Editing a minibinder against a Spirochaetota NAD kinase

The target was an NAD kinase from Spirochaetota: MSESKSTLIFANLNKDDAGHAAQIVQAELEQKGWHAEILAFRGSISEYPDFDRYSLIISLGGDGTLLYAARFAGPRGIPILPINLGTLGFIAANKMDTWAFTFEHWQNGDLEPSKRLMLQSCAYRGKNILHKGIALNDIVVSSESGARMIRMCLSINRECFGYYRADGLIVSTPTGSTAYNLAAGGPALHPEISALIINPICPFTLASRPLVIPASNYIDIEIDETKKAGALLIADGHIVANLEKGDIVQIREYERSAFLVVPSGNAFFSALRTKLGWSGDNDA

The starting binder had 88 residues: RFRLFQLFARLYLKMFRLQHRAKNKEDLKESFKEAFKEFKKEFKKEKKEDGDDDDDDFEDIFELIKDMFEDIVDLDFGDGDFDFFDFD

Predicted complex (target, then binder):
Amino acid sequence: MSESKSTLIFANLNKDDAGHAAQIVQAELEQKGWHAEILAFRGSISEYPDFDRYSLIISLGGDGTLLYAARFAGPRGIPILPINLGTLGFIAANKMDTWAFTFEHWQNGDLEPSKRLMLQSCAYRGKNILHKGIALNDIVVSSESGARMIRMCLSINRECFGYYRADGLIVSTPTGSTAYNLAAGGPALHPEISALIINPICPFTLASRPLVIPASNYIDIEIDETKKAGALLIADGHIVANLEKGDIVQIREYERSAFLVVPSGNAFFSALRTKLGWSGDNDA
Amino acid sequence: RFRLFQLFARLYLKMFRLQHRAKNKEDLKESFKEAFKEFKKEFKKEKKEDGDDDDDDFEDIFELIKDMFEDIVDLDFGDGDFDFFDFD
């Protein structure tokens, strides 16, 4: 762990009161002997700091701000303490009135960060690289037009598993299992499980079920058929490439994990009960 | 039930496309409003064909989708901008 005691606060000003909250958090960190800088932005960062200067990143917003911060923190092994300014998310588990307690326990060595596996994706057209990037939640291959399906060849560990004719295909981490995967009818997966979910979006031929595979497996998706407009590659909700027939998307577990400073215990199961109503007889 | 999950999955994917094509924040909000209005009509149609009149499930699912999109686009939609729970 770095001994710099330096924090970068990611504050997405699209969230109400994020600027004010960032100043409060900054002042509290400085009272605790930490240097704290605020990186305020709307949507995306236009000017990148030297992230290597910081031993902690605070994401101030919601799960989307956390996903954005993980793109920079994950490759560098910098832990992220997420503070949610609205309704608690599945992974942004601290509030303005609780984050300092979590921070103190982490700083004192009484709390281990939650380790979250990440995906890497690389899209190829022949020898050309169309895209290379990482994701904390999911990688999605979809038709560009919602009215037309695409045909994909799915390979697992370089062996053809089969063909999918569908609106798309989700490859989700355990962290991402409660995001798009859940909306598409896939299972929730505990973050400690080292596995990936492959979930077809509206498959045409059969009612295919989501597939859960070891995180160490290699996933290749070849675009076999698409209409003239092509297909899309989506990483953590952002379109990162346009795909056409013959293109191949390689998806693998990324070599580094994200580390989240969140309250210990049953946070995952608590979020499931609260967000999904999993225990429906609480009123008894 | 399975068809309702297909409907949600298509809405989610449509929102990614709209986010990508939006010119600015106001254009994005208007596009989302239109997409949610269309989804509401399709959802009501599927509920009628299914014969299921469980408004609590619908409200829970809409709140989940609203939270997911707020998290994805990192926007506060505000309850007044979108009437997601009014099906009349």

The binder met the site mainly through helices 1 and 3. Helix 1 lay across a largely nonpolar surface formed by the target's Y180, A183, A184, C202 and I234, with the target acids D167 and E144 pairing with binder arginines. Helix 3 reached the target's D63, G64, A179, K275 and L276. Every structure and binding outcome here came from computation, not experiment. Each round edited the incumbent, the best design up to that point.

In round 1, with R10N, L13G, F16M and L75F, predicted association with the target deteriorated. On helix 1, R10 had formed a salt bridge with target D167, and L13 and F16 had both rested against target Y180. The bridge disappeared, glycine scarcely reached the ring, methionine kept only target G237, and the pose shifted. Loop residue F75 found no lasting partner. Stripping helix 1 of both charge and bulk was the likely cost.

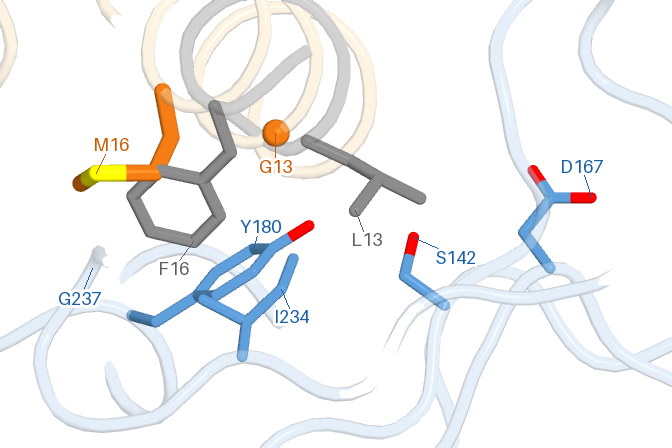
F16M and L13G, with old side chains gray, new ones orange, and target residues including Y180 and G237 blue. Each close-up shows one of several predicted models, with close polar atoms joined by dashes; the text follows the consensus of the predictions, so the two can differ.

In round 2, the Y12I, L13M, E70D and L75V variant was predicted to bind far worse. Binder Y12 and L13 had both leaned on target Y180, whereas E70 and L75 only grazed target K15. That made the helix 1 edits the likelier culprits, but the variant could not be placed reliably, leaving no new contacts to inspect.

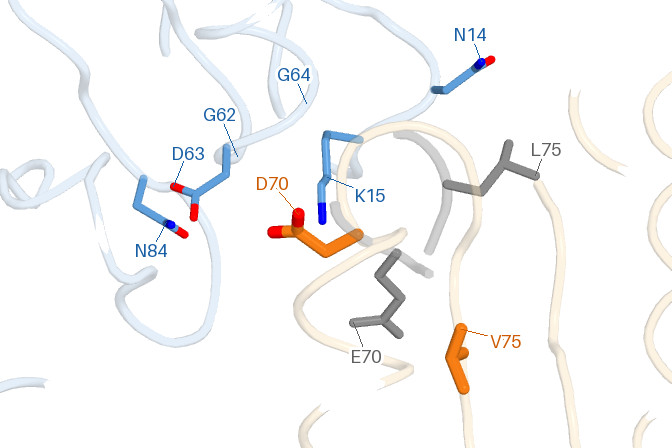
E70D and L75V laid onto the earlier pose, near target N14, K15 and D63.

Round 3 introduced L13I, Q19K, D74Y and D76A, and the computed verdict was severe impairment. Binder Q19 and D74 had hydrogen-bonded to target H238 and N12, respectively, while D76 sat near the like-charged target D16. Any relief from removing that repulsion was apparently outweighed, though without a trustworthy pose the cause stayed open. The starting design remained the incumbent.

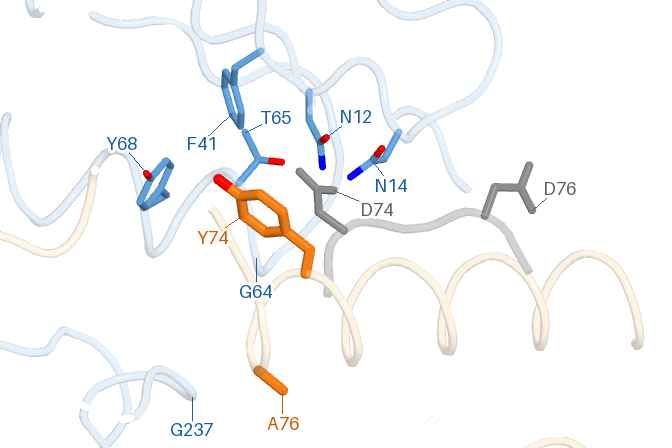
D74Y and D76A, with target N12, N14, F41 and Y68.

Round 4 assessed F5H with M68F, and modelled binding was far stronger than the incumbent's. On helix 1, F5 had simply touched target G185; histidine kept that contact, added target A184 and hydrogen-bonded to the backbone of target A183. On helix 3, M68 had met target A179, whereas phenylalanine lay against target G64, L67 and G237. Glycines leave backbone exposed, which may suit a flat ring. The pose shifted and binder D67 lost its salt bridge to target K275. Both edits were carried forward, their separate contributions unknown.

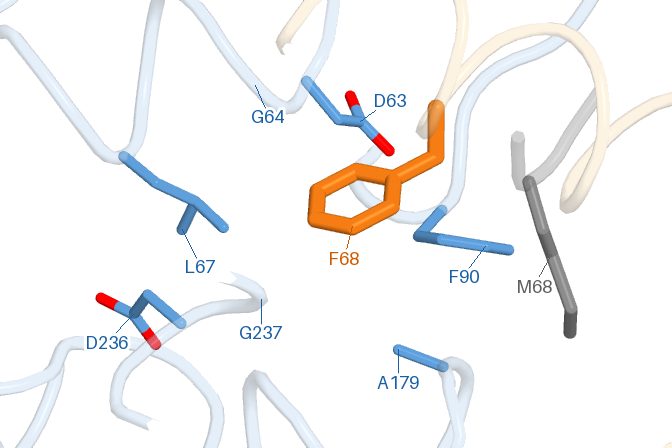
M68F among target G64, L67, A179 and G237.

In round 5, F16V, D57F, D60F and D67N rendered the binder more potent in the prediction. On helix 3, D60 had touched only target K275, but F60 spread across target L88, F90, K275 and L276, plausibly covering a greasy patch poorly suited to aspartate. On helix 1, V16 traded target Y180 for I239 while keeping I234 and G237. Binder F57 and N67 made only glancing contacts. All four edits entered the incumbent.

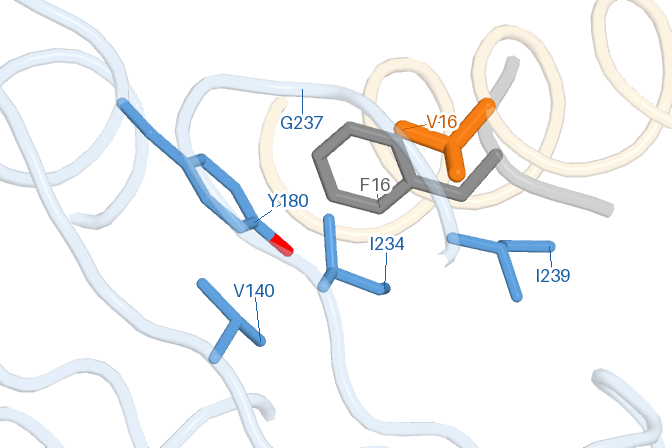
F16V beside target Y180, I234, G237 and I239.

With F32M and N67D in round 6, predicted association seemed to hold. Position 32, on helix 2, had no persistent target contact either way. Restoring aspartate at binder position 67 made a salt bridge with target K15, yet brought no clear benefit, perhaps because pairing charges also costs them hydration. Neither edit was kept.

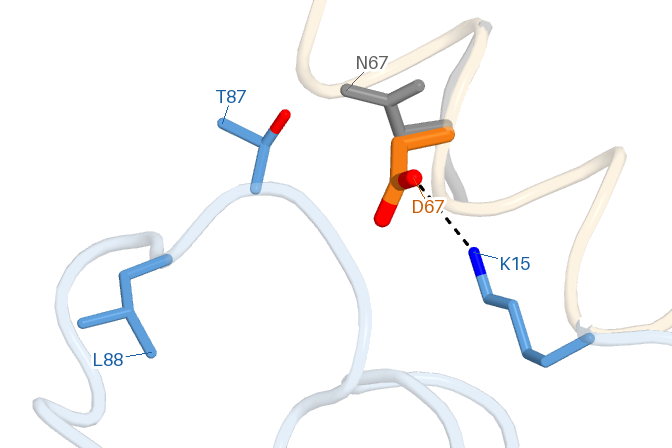
N67D with target K15, T87 and L88.

The round 7 variant, D81E, D83S, F85D and F87L, was expected to bind about as well as the incumbent. All four positions lay in the binder's C-terminal tail and had no stable hold on the target before or after, which fitted their tolerance of changes in size and charge. The incumbent stayed.

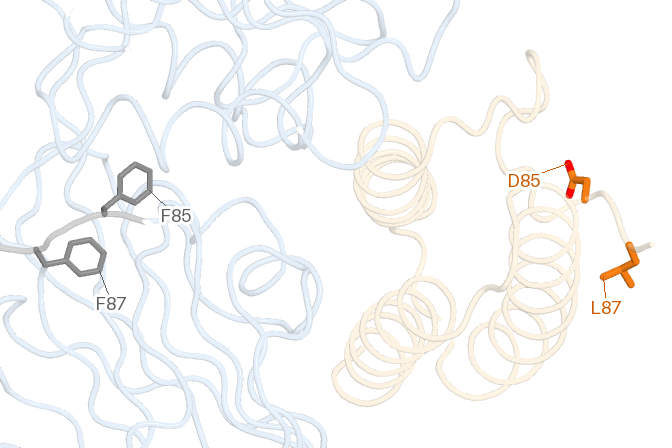
F87L and F85D, with the old binder laid onto the new pose and no target residue near enough to draw.

When Q6P, F57K, D81F and D88S were introduced in round 8, the computed verdict was impairment. P6 still touched target C202, and F81 in the tail gained target R71 and F72, while S88 made only faint contacts. K57 lost a slight contact with target L276, and binder I61 came off target L182. Proline may have strained helix 1, since it lacks a backbone amide hydrogen, but the contacts alone did not settle the cause.

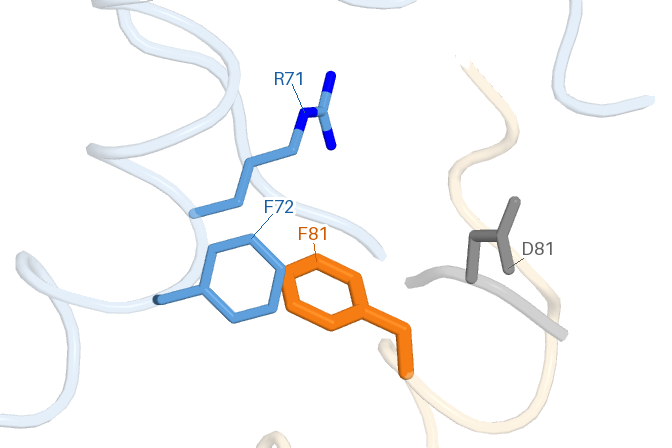
D81F near target R71 and F72, with the old binder laid onto the new pose.

Round 9 assessed L13Y, R17Q, E63M and D81N, and predicted binding was weaker than the incumbent's. L13 had nestled among target S142, Y180 and I201; tyrosine hydrogen-bonded to target D167 but left S142 and Y180. R17 had bonded to the backbone of target S143 and E144, and the shorter glutamine kept only the S143 bond. M63 loosened from target L88, and N81 stayed unengaged. The new polar contact apparently did not repay those losses.

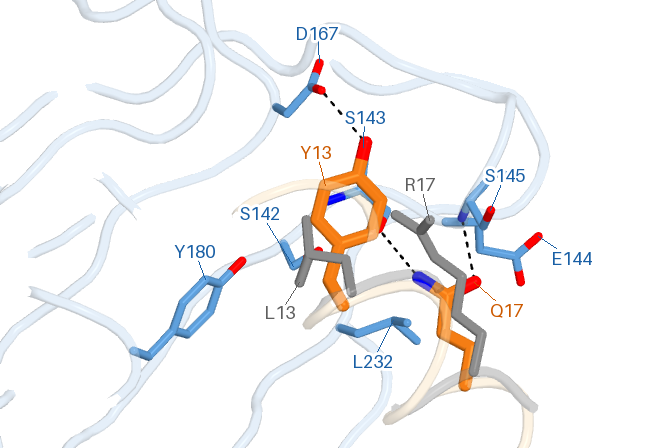
L13Y and R17Q with target S143, E144, D167 and Y180.

In round 10, L13M, V16N, R17Y and F57M left the modelled binder less potent. M13 lost target Y180 and I201, polar N16 retained only target I234, and Y17 touched target E144 without arginine's bonds to the backbone. Position 57 remained marginal, and the pose moved. Together with the previous round, this suggested that the middle of helix 1 needed compact hydrophobic side chains beside a long hydrogen-bond donor.

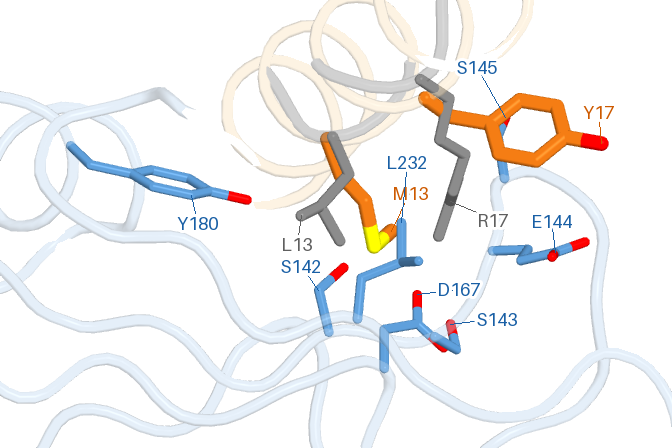
L13M and R17Y with target S142, E144, D167 and Y180.

With Y12L, F68Y, D71K and F87Y in round 11, predicted association deteriorated sharply. In the incumbent, D71 on helix 3 hydrogen-bonded to target N12 and T65 and to the backbone of target G62, G64 and T65. Backbone amides at the start of a helix are a classic seat for an anion. Lysine lost that network and put positive charge near target K15. The pose shifted, and binder Y68 gave up phenylalanine's packing, so the blame could be shared. L12 still met target Y180, and Y87 had no regular partner.

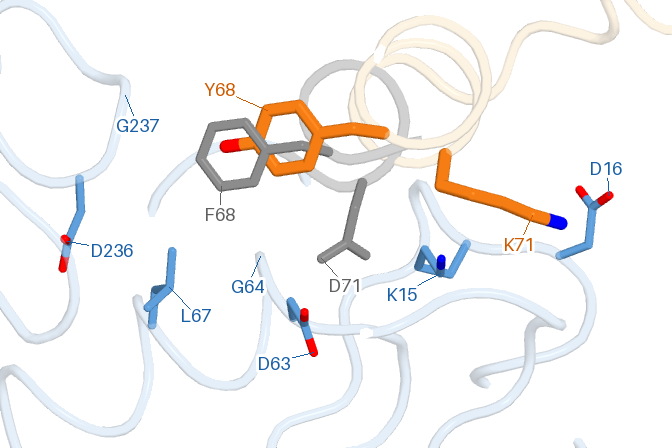
D71K and F68Y near target K15, G64, L67 and D236.

The round 12 variant, H20R, D71Y, D79E and F87L, was predicted to bind worse. On helix 1, R20 kept histidine's contact with target I239 and added a salt bridge to target E144 and a hydrogen bond to target N242. Y71, however, merely rested on target G64, which binder F68 and I72 no longer reached. With both edited tail positions unengaged, losing the aspartate network seemed to outweigh arginine's gains.

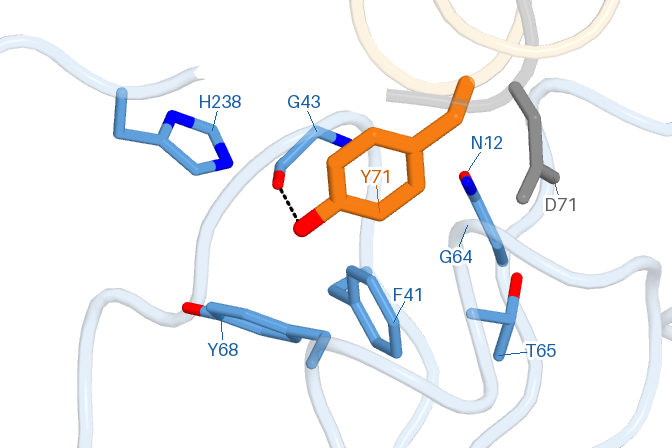
D71Y among target N12, G64, T65 and H238.

Round 13 introduced I72T and V73S, and the computed verdict was no change. At the end of helix 3, I72 had lain against target G64 and H238; threonine hydrogen-bonded to H238 instead. S73 lost the backbone hydrogen bond that valine had made to target N14. Gains and losses apparently balanced, and the incumbent was retained.

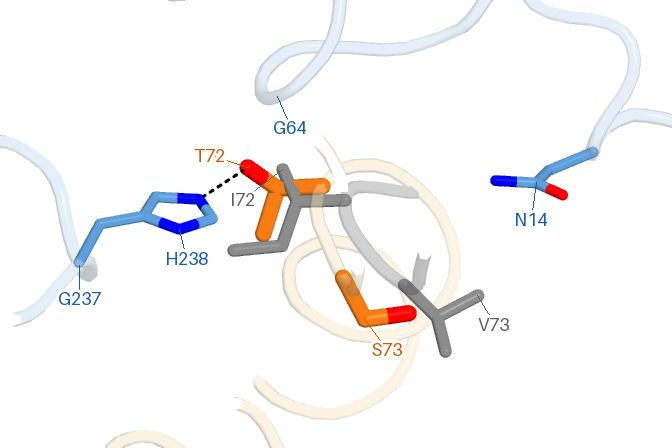
I72T and V73S with target N14, G64, G237 and H238.

Round 14 assessed F8L with I61L, and modelled binding was on par with the incumbent's. On helix 1, L8 touched target A183 just as phenylalanine had, and on helix 3, L61 preserved isoleucine's contacts with target L182 and A183. This patch seemed to accept more than one hydrophobic shape. Neither edit was adopted.

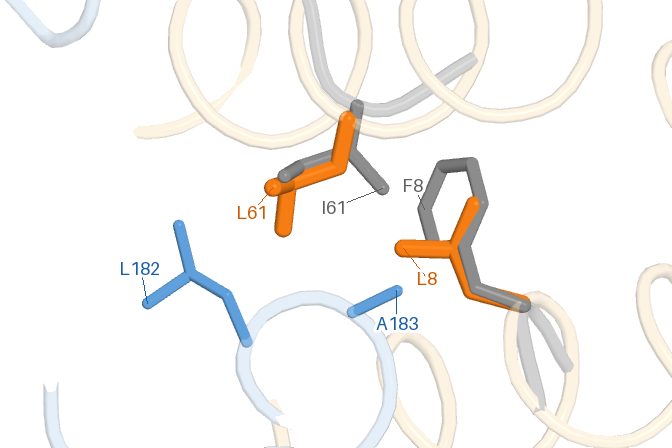
I61L and F8L beside target L182 and A183.

In round 15, V16I, D71L, I72Y and D74E made the binder less potent by prediction. L71 exchanged aspartate's hydrogen bonds for packing against target D63, L67 and A179, and I16 lost target I239. In the shifted pose, Y72 hydrogen-bonded to target N137 and the backbone of E74 to target N14. Once again, new contacts elsewhere appeared unable to replace the carboxylate at binder position 71.

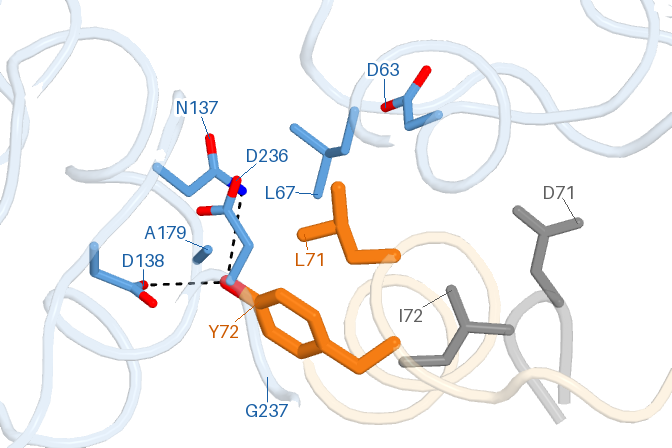
D71L and I72Y near target D63, L67, N137 and D236, with the old binder laid onto the new pose.

With F60Y, L64R, F77R and D83S in round 16, predicted association held. Y60 kept target K275 and L276 but let go of L88 and F90. R64, a helical turn away, left target A179 to lie against target F90 and bond to the backbone of target T178, possibly compensating. The two loop positions stayed unengaged, and the incumbent stood.

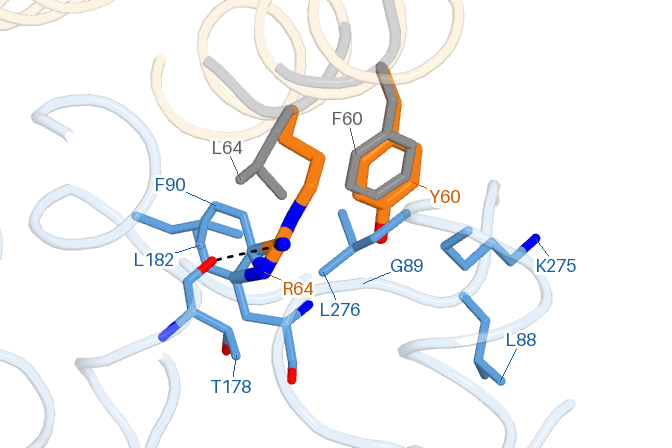
F60Y and L64R with target L88, F90, T178, K275 and L276.

The round 17 variant, E30K, E42K, V73S and D74G, was predicted to bind better, and all four edits were kept. The contacts explained little. Neither helix 2 position engaged the target before or after, and S73 and G74 only brushed target N14, with valine's backbone bond gone. Binder R21 gained a bond to the backbone of target E144, while binder Q19 lost its bond to target H238. Reduced negative charge or a more flexible exit from helix 3 might have helped.

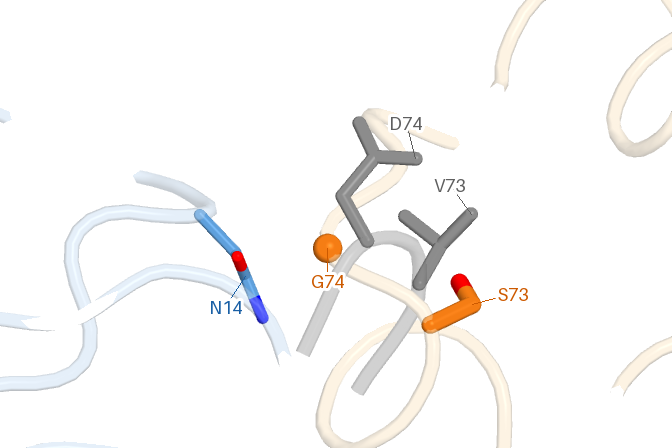
D74G and V73S near target N14, with the old binder laid onto the new pose.

That design was the best overall, with a confidently modelled interface and far better predicted binding than the start. It carried F5H, F16V, E30K, E42K, D57F, D60F, D67N, M68F, V73S and D74G.

Its sequence was: RFRLHQLFARLYLKMVRLQHRAKNKEDLKKSFKEAFKEFKKKFKKEKKEDGDDDDDFFEFIFELIKNFFEDISGLDFGDGDFDFFDFD

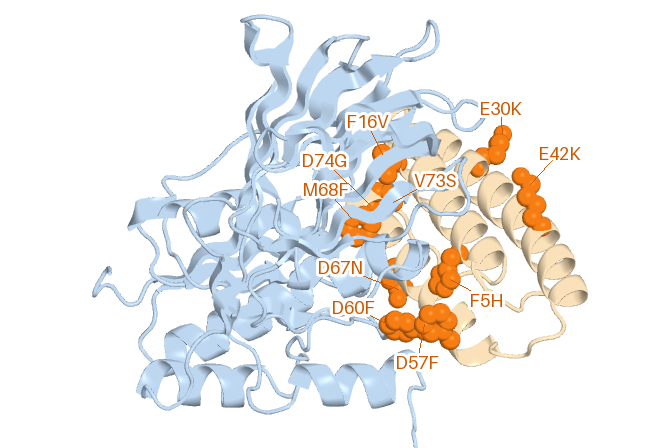
The final complex, with the target pale blue, the binder pale orange and side chains differing from the start shown as orange spheres.

On binder helix 1, the predictions favored a hydrophobic face with polar anchors at its ends: H5 bonding to the backbone of target A183 and G185, Y12 and L13 against target Y180, and V16 against target I234 and I239. Arginines at 10, 17 and 21 served target D167 and the S143 to E144 segment. On helix 3, they favored an aromatic ring at 60 near target L276, phenylalanine at 68 against target G64 and L67, and aspartate at 71 in the target's G62 to T65 backbone pocket. Because edits came in groups, these individual preferences remained inferences.

The predictions argued against replacing binder L13 or D71, since every variant that did so fared worse, and gave similar but thinner warnings for R10, Y12 and R17, and for proline in helix 1. Leucine was tolerated at 8 and 61, threonine at 72, and varied residues in the tail, while the bond from binder Q19 to target H238 appeared dispensable. Overall, they favored preserving the central packing and backbone hydrogen bonds over adding salt bridges at the edges.